Interviewer: The target is the HTH HARE-type domain-containing protein from Rhodobacterales: MVEFERVVTELLSEAEVPLDRSALYKALLDRDIAIGSPDESSDLNTLSVRMSRMKDKVVNVSGHGYWPKDRAFLPGGYVPTGVGDMPSQDVTSESDLA

The starting nanobody is: EVQLVESGGGVVQPGGSLRLSCAASGSLSSFTLLYWYRQAAGIERELIATIGRSGIAHYVDSVKGRFTISRDNSENTMYLQMNSLRAEDTGLYYCAAERKIGGRLVNYWGQGTLVTVSS

Folding the sequences together gives this model.
Amino acid sequence: MVEFERVVTELLSEAEVPLDRSALYKALLDRDIAIGSPDESSDLNTLSVRMSRMKDKVVNVSGHGYWPKDRAFLPGGYVPTGVGDMPSQDVTSESDLA
Amino acid sequence: EVQLVESGGGVVQPGGSLRLSCAASGSLSSFTLLYWYRQAAGIERELIATIGRSGIAHYVDSVKGRFTISRDNSENTMYLQMNSLRAEDTGLYYCAAERKIGGRLVNYWGQGTLVTVSS
Repeated sequence: MVEFERVVTELLSEAEVPLDRSALYKALLDRDIAIGSPDESSDLNTLSVRMSRMKDKVVNVSGHGYWPKDRAFLPGGYVPTGVGDMPSQDVTSESDLA
Repeated sequence: EVQLVESGGGVVQPGGSLRLSCAASGSLSSFTLLYWYRQAAGIERELIATIGRSGIAHYVDSVKGRFTISRDNSENTMYLQMNSLRAEDTGLYYCAAERKIGGRLVNYWGQGTLVTVSS
């Protein structure tokens, strides 16, 4: 479980596009991370359950796949709120813009 | 300890152009994703463009076709070419960058450069 979460986090951080469930599953197998179910269909269901436990680190971008929660993906309309340590800039008046 | 410094902001007439620069103190090639944000007065900061390691760029609809994000790893600088500027493009423009450190994604921000589109 700890190894699973580590490898998933690494795979998603390295990806340039979201990984759908099938792509993530294949990438895990290429890294020798077995889910351990009798068949692929059962493995994919188990994978979905495990990913649902990682919502603090991972988002499923609708129509695209799994992605790091704090990284934007504009084609999917996903922009995380409060990304990292953003500097606060109070642009609340015309004088701030002049 | 990465620093990002924006430059190239100024006052320009509607329909005009500006090129913003974002210089990095470290190697630009180490960043996994580069960003431009903007913020108009009284409005939340808006992500407007991204560019990945492979050079693939994405834009929000409001700037698509008018703005071009690019990166030059040899100069450690990212650019935003802004054409056909409109009054609603007025705001403070920030660059940002994402780096992978120890399996975590860490974001860095510039302090911003002001763009005013005014007749």

Designer: All structures and outcomes here are a model's predictions, plausible but untested by experiment.

Interviewer: Numbering each chain sequentially, the first step changes the binder's arginine 53 to tyrosine and histidine 58 to isoleucine, both in CDR2. What happens?

Designer: The variant ranks lower than the parent, meaning the best design so far. In the parent, Arg53 grazes the target's Glu16, while His58 rests against its helical residues Leu74 and Pro75. The variant has no reliable placement on the target, so its contacts cannot show which mutation hurts.

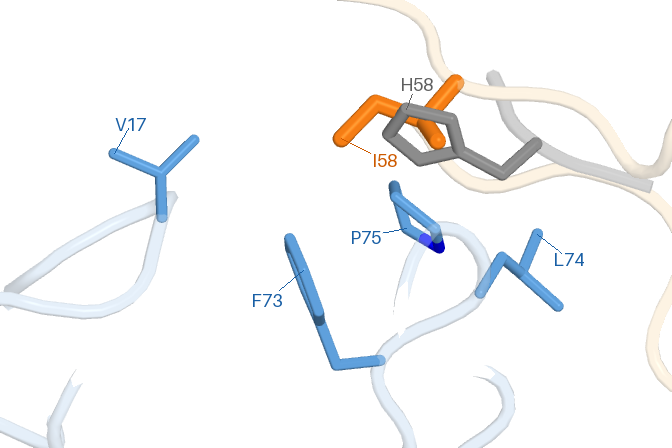
Histidine 58 to isoleucine, with the old side chain gray, the new one orange, and target Val17, Phe73, Leu74 and Pro75 blue. In every panel, a dashed line is a polar contact in that particular model; some don't hold up in repeat predictions, and the text doesn't count them.

Interviewer: What about histidine 58 to tyrosine, with glutamate 98 to tryptophan in CDR3?

Designer: That also ranks lower. The binder's Glu98 lies against target Arg71 and forms a salt bridge with it, which neutral tryptophan cannot do. Losing that charge pair may matter, but position 58 changes too, and the new arrangement is uncertain.

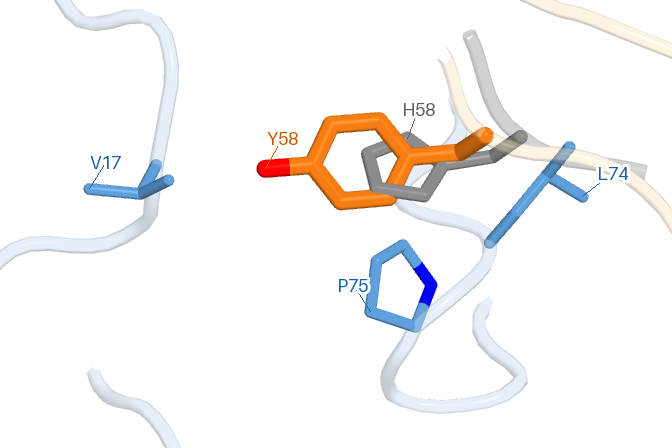
Histidine 58 to tyrosine, beside target Val17, Leu74 and Pro75.

Interviewer: And arginine 53 to lysine alone?

Designer: It ranks about level, so the parent stays. Lysine keeps the positive charge and the faint contact with target Glu16. Elsewhere, the binder's framework Arg45 gains packing against target Gly84, with no evident benefit.

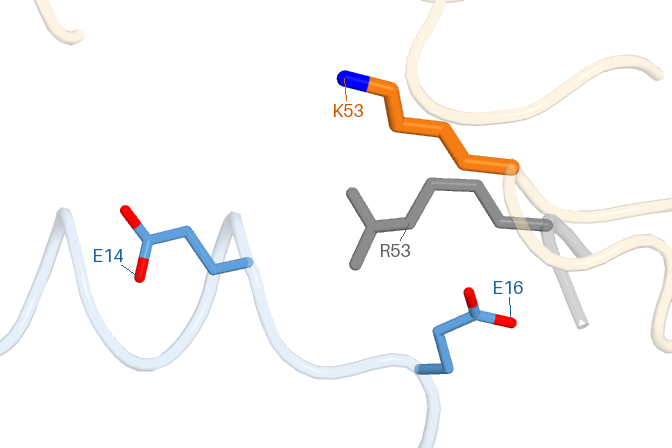
Arginine 53 to lysine, near target Glu14 and Glu16.

Interviewer: Next come histidine 58 to glutamine and, in CDR3, leucine 105 to proline.

Designer: Together they rank lower. The binder's Leu105 fits against target Pro68 and Arg71. Proline has less reach and constrains the backbone, while glutamine removes the ring facing target Leu74 and Pro75. Either could explain why the model finds no convincing fit.

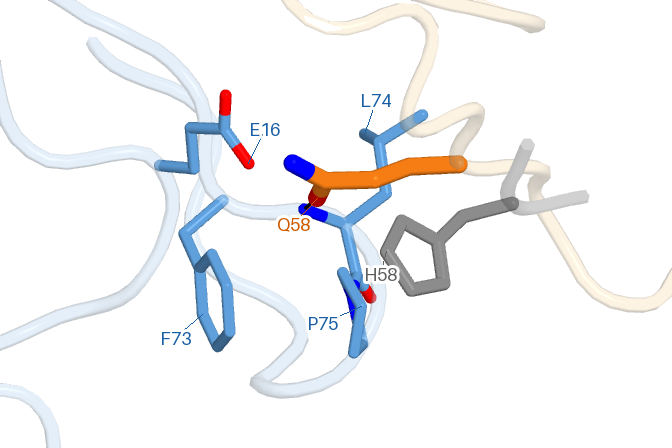
Histidine 58 to glutamine, with target Glu16, Phe73, Leu74 and Pro75.

Interviewer: Suppose leucine 105 to proline comes with threonine 32 to proline, in CDR1?

Designer: Again the design ranks lower. The binder's Thr32 only brushes target Arg71, where Leu105 makes fuller contact. Prolines could distort both loops around that arginine, though the predicted complex is too uncertain to show it.

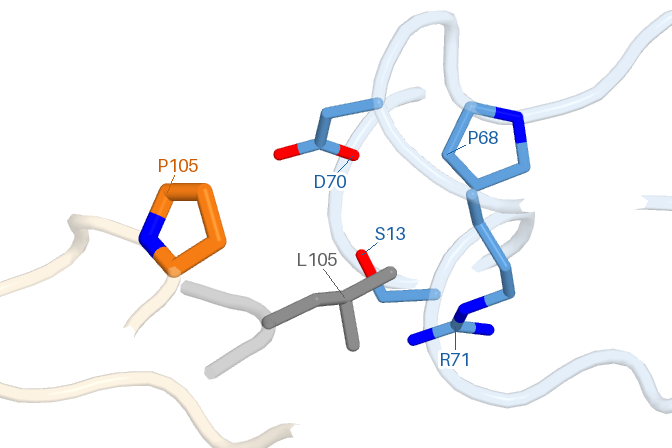
Leucine 105 to proline, among target Ser13, Pro68, Asp70 and Arg71.

Interviewer: How do threonine 50 to leucine and glycine 103 to asparagine fare?

Designer: They rank lower. Thr50 in CDR2 sits against target Leu74, and Gly103 in CDR3 skims target Thr9. Both replacements are larger, so crowding is possible, but there is no dependable structure to confirm it.

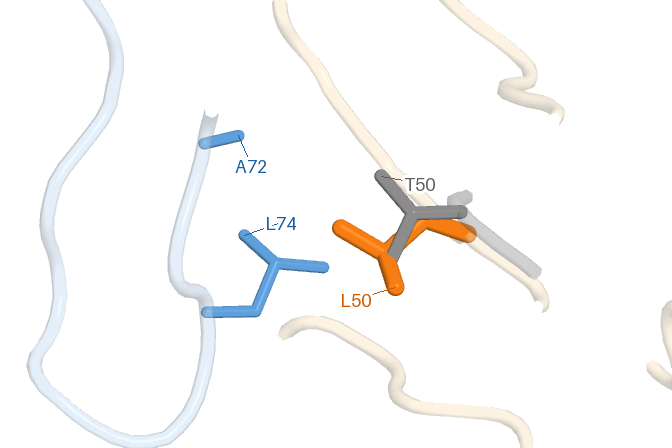
Threonine 50 to leucine, beside target Ala72 and Leu74.

Interviewer: What of alanine 57 to threonine with glutamate 98 to tyrosine?

Designer: This pair ranks lower, and its placement is unresolved. Ala57 in CDR2 has no lasting contact to lose, whereas replacing Glu98 again removes the salt bridge to target Arg71. That makes the lost charge a suspect, although it never changes alone.

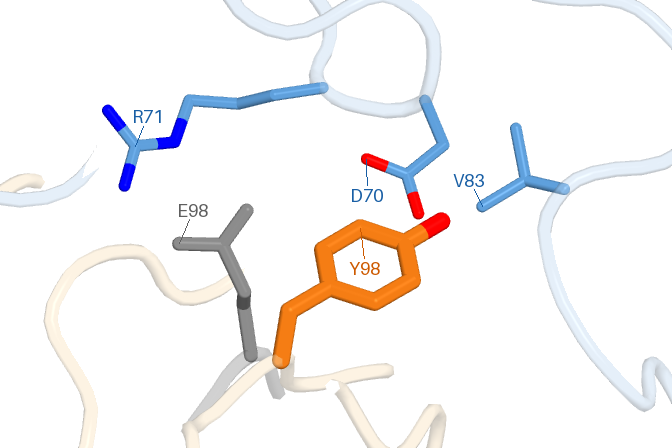
Glutamate 98 to tyrosine, laid onto the parent's pose, with target Asp70, Arg71 and Val83.

Interviewer: And glycine 103 to alanine with leucine 105 to tyrosine?

Designer: The result ranks lower. Alanine restricts a flexible point in CDR3 near target Thr9, and tyrosine puts a broad ring where leucine meets target Pro68 and Arg71. With no trustworthy geometry for the variant, the cause stays open.

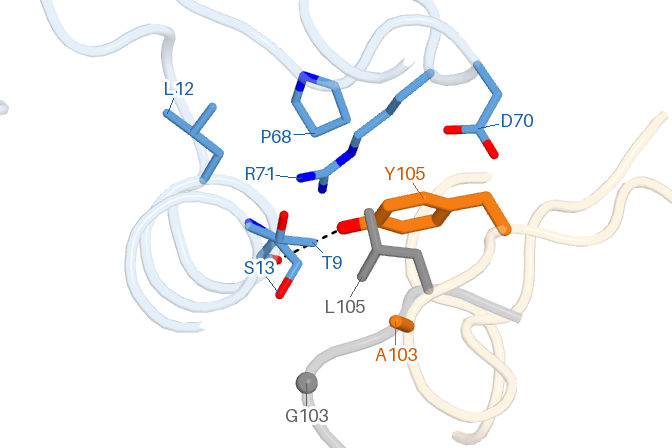
Leucine 105 to tyrosine and glycine 103 to alanine, with target Thr9, Ser13, Pro68 and Arg71.

Interviewer: What does lysine 100 to valine do in CDR3?

Designer: It ranks far higher and becomes the parent. Lysine hydrogen bonds to Ser13 on a target helix; valine packs against that serine instead, and the binder shifts. A long, charged side chain is costly to immobilize and strip of water, so removing it may be worth more than its hydrogen bond.

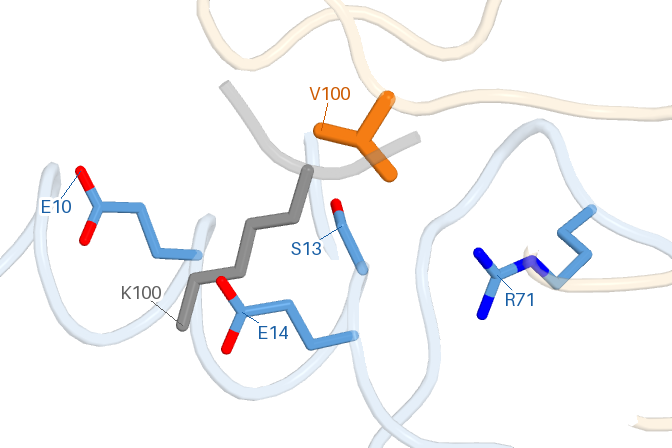
Lysine 100 to valine, with target Glu10, Ser13, Glu14 and Arg71.

Interviewer: With Val100 carried forward, what about arginine 104 to tryptophan?

Designer: That ranks lower. Neither side chain holds a steady contact from this CDR3 position, so the effect seems indirect. The binder moves, its framework Trp109 gains contact with target Val83, and its Arg53 loses a backbone hydrogen bond to target Glu16.

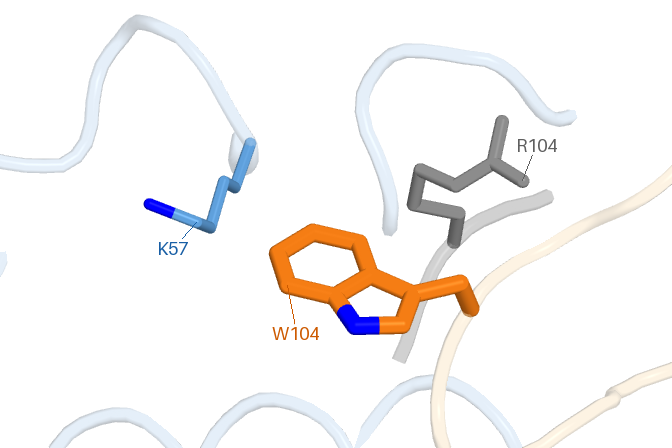
Arginine 104 to tryptophan, with the old binder laid onto the new pose and target Lys57 drawn.

Interviewer: And serine 54 to histidine, in CDR2?

Designer: Histidine ranks lower. It keeps serine's backbone and side-chain hydrogen bonding to target Glu16 and even adds packing there, so local contacts don't explain the drop. The cost may lie in an accompanying shift, in which binder Arg45 loses its hydrogen bond to the backbone of target Gly84.

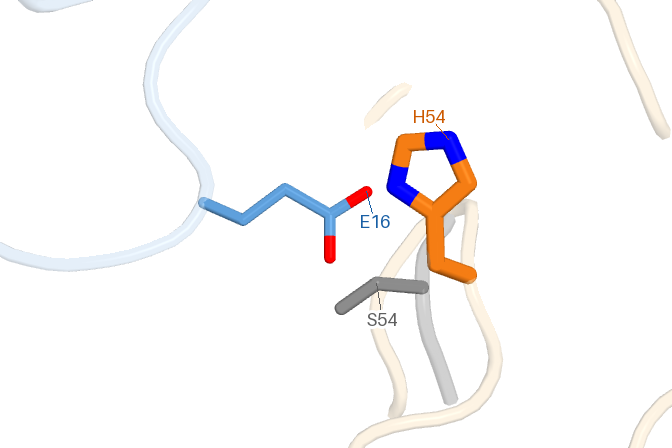
Serine 54 to histidine, beside target Glu16.

Interviewer: The next step pairs arginine 104 to valine with leucine 105 to proline.

Designer: It ranks far lower, with no credible docking. The parent's Arg104 has no stable partner, but its Leu105 now touches target Ser13 as well as Pro68 and Arg71. Every variant with Pro105 falls, which suggests leucine matters, though another mutation always accompanies it.

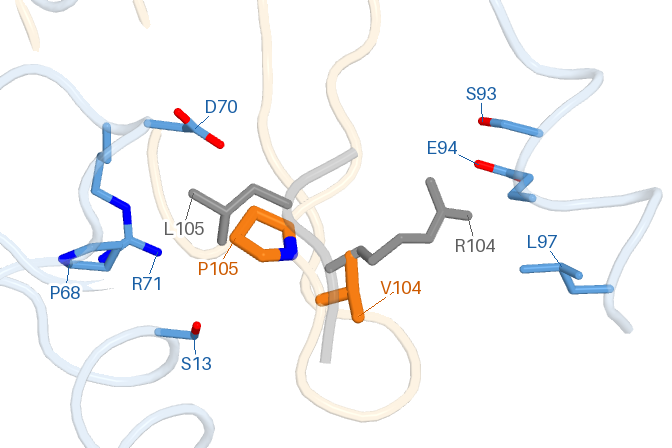
Leucine 105 to proline and arginine 104 to valine, laid onto the parent's pose, with target Ser13, Pro68, Asp70 and Arg71.

Interviewer: How about valine 100 to tyrosine with arginine 104 to serine?

Designer: This ranks higher, and both mutations carry forward. Tyr100 keeps valine's packing on target Ser13 and reaches Glu10, a helical turn away, while binder Thr32 gains contact with target Glu14. Ser104, like the arginine, makes no steady contact. Covering more of the helix may help, but the credit belongs to the pair.

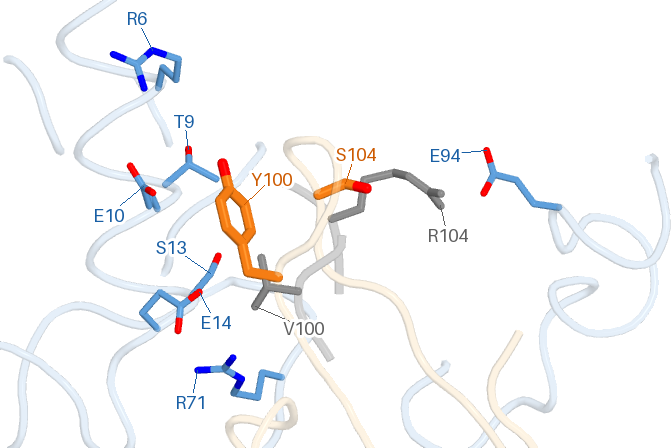
Valine 100 to tyrosine and arginine 104 to serine, with target residues including Thr9, Glu10, Ser13 and Glu14.

Interviewer: Then histidine 58 to glutamine, with tyrosine 100 back to valine?

Designer: The design ranks far lower. Gln58 still meets target Leu74 and Pro75 and adds Phe73, while Val100 keeps target Ser13 and trades Glu10 for Glu14. Those contacts hardly explain so large a fall. Histidine's flat ring may suit the nonpolar patch better than a flexible amide, but this step doesn't isolate that.

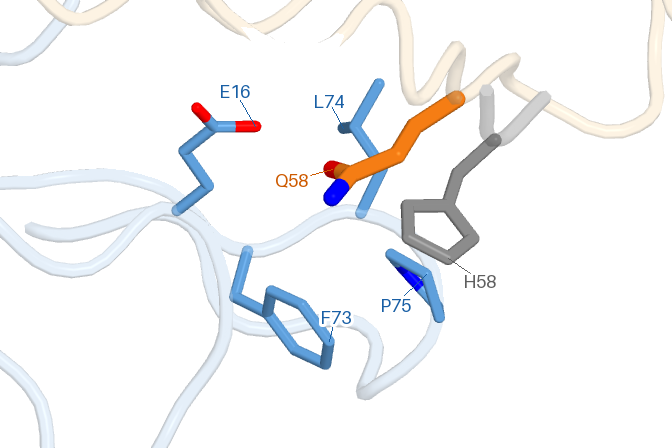
Histidine 58 to glutamine, near target Glu16, Phe73, Leu74 and Pro75.

Interviewer: What follows from tyrosine 35 to arginine and serine 54 to asparagine?

Designer: They rank far lower, and the model cannot place the binder with confidence. Tyr35 in CDR1 lightly touches target Arg71, so an arginine there could bring like charges together. Asparagine might also disturb Ser54's hydrogen bonding to target Glu16.

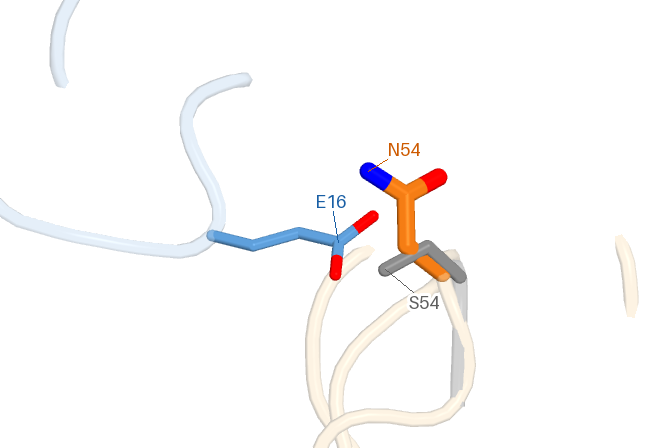
Serine 54 to asparagine, laid onto the parent's pose, beside target Glu16.

Interviewer: And leucine 33 to tyrosine, in CDR1?

Designer: It ranks lower. Tyrosine keeps leucine's packing on target Trp67 and Arg71 and adds a hydrogen bond to the target's Glu16 backbone. The binder shifts, bringing its Leu47 against target Val79 and its Tyr100 against target Thr9. However, its Thr32 leaves target Glu14 and its Arg45 loses the bond to target Gly84, losses that may outweigh the gains.

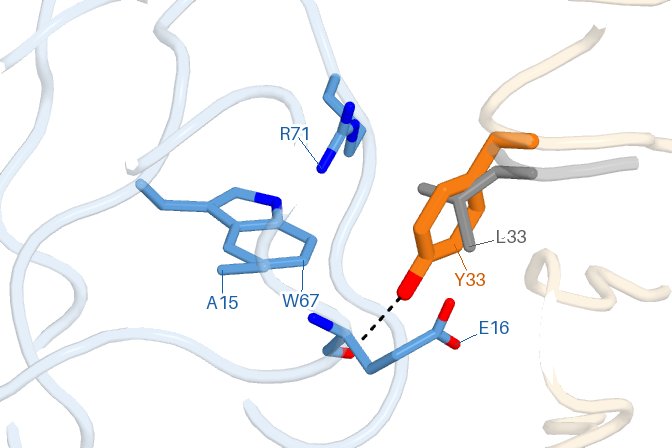
Leucine 33 to tyrosine, with target Ala15, Glu16, Trp67 and Arg71.

Interviewer: What about histidine 58 to isoleucine with asparagine 107 to serine?

Designer: That combination ranks far lower, leaving no clear binding arrangement. Asn107 in CDR3 has no persistent contact, so suspicion falls on removing His58 from target Leu74 and Pro75. If that is the cause, being hydrophobic is not enough there.

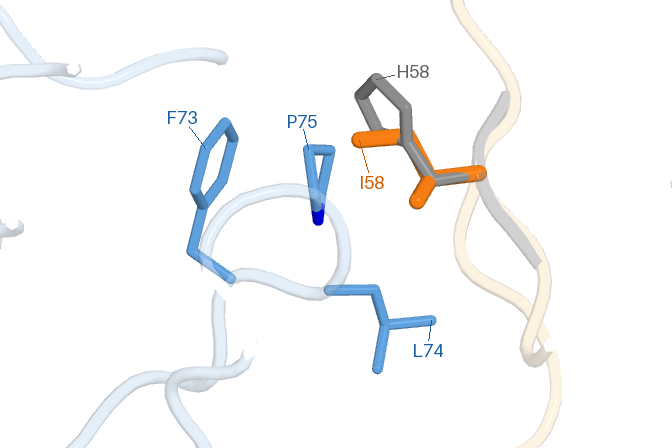
Histidine 58 to isoleucine, laid onto the parent's pose, with target Phe73, Leu74 and Pro75.

Interviewer: And leucine 33 to phenylalanine with tyrosine 100 to serine?

Designer: The pair ranks higher and gives a new parent. Phe33 keeps contact with target Trp67 and Arg71 and extends to Glu16. Ser100 replaces tyrosine's packing with a hydrogen bond to target Ser13; the binder shifts, and its Thr32 leaves target Glu14. A ring without tyrosine's hydroxyl may fit position 33 well, or the smaller residue at 100 may let it settle. Their effects cannot be separated.

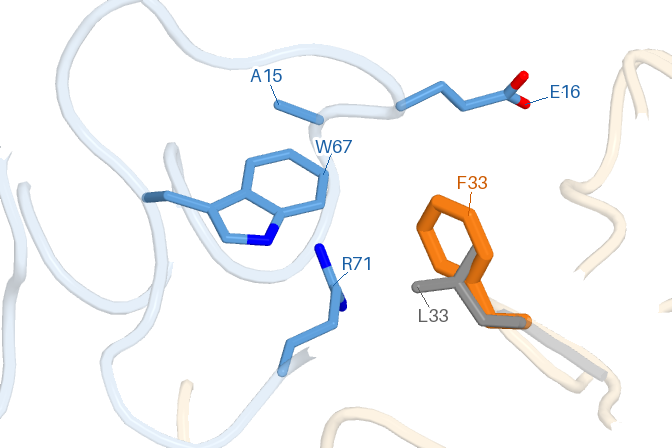
Leucine 33 to phenylalanine, with target Ala15, Glu16, Trp67 and Arg71.

Interviewer: How does serine 54 to asparagine fare alone?

Designer: It ranks lower, so serine stays. Asparagine retains the backbone hydrogen bond to target Glu16, but the side-chain bond gives way to packing, and the binder moves. Serine's short hydroxyl seems better placed for that carboxylate.

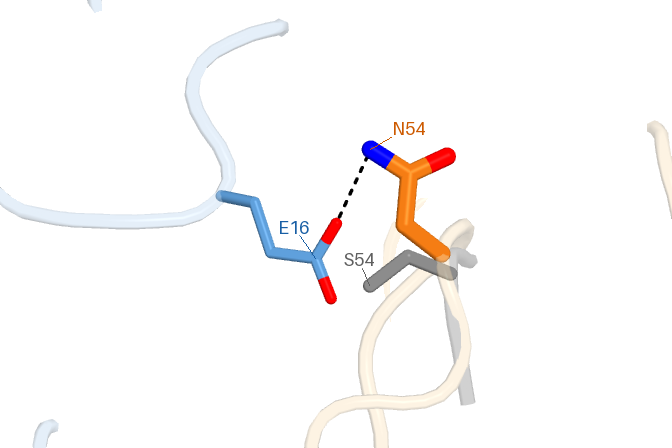
Serine 54 to asparagine, next to target Glu16.

Interviewer: Which design ranks highest overall?

Designer: The one carrying leucine 33 to phenylalanine, lysine 100 to serine and arginine 104 to serine. It ranks far higher than the start, and its interface is confidently predicted.

Its sequence is: EVQLVESGGGVVQPGGSLRLSCAASGSLSSFTFLYWYRQAAGIERELIATIGRSGIAHYVDSVKGRFTISRDNSENTMYLQMNSLRAEDTGLYYCAAERSIGGSLVNYWGQGTLVTVSS

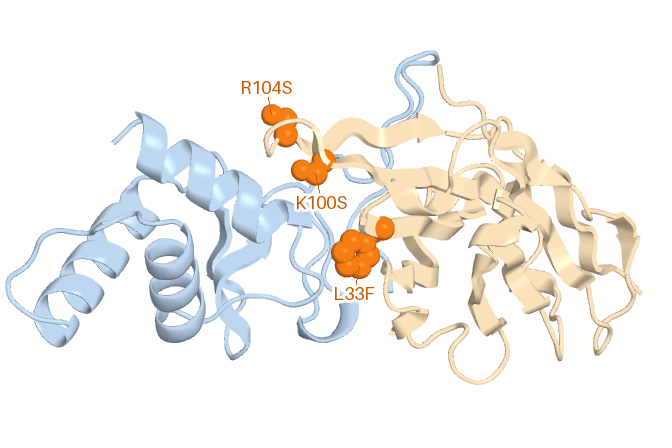
The whole final complex, with the target pale blue, the binder pale orange and side chains that differ from the start as orange spheres.

Interviewer: So what does this target want from a binder?

Designer: The predictions favor surrounding the target's loop residue Arg71 with a negative charge from Glu98, a hydrogen bond from Thr32, and nonpolar packing from Phe33 and Leu105. They favor His58 against target Leu74 and Pro75, with binder Leu47, Thr50 and Val60 also covering that leucine. A small hydroxyl at binder position 54 suits target Glu16, while nearby Arg53 pairs with target Glu14. At binder position 100, facing target Ser13, uncharged residues are favored: valine on its own, and tyrosine or serine alongside other mutations. The framework contributes too, with Tyr37, Arg45 and Trp109 meeting the target loop from Val83 to Met86.

The predictions disfavor lysine at 100, tyrosine at 33, tryptophan at 104, and histidine or asparagine at 54. On evidence from paired mutations only, they also discourage replacing His58, Glu98 or Leu105. An added contact is no guarantee of a higher rank, especially when the binder shifts and gives up a hydrogen bond elsewhere.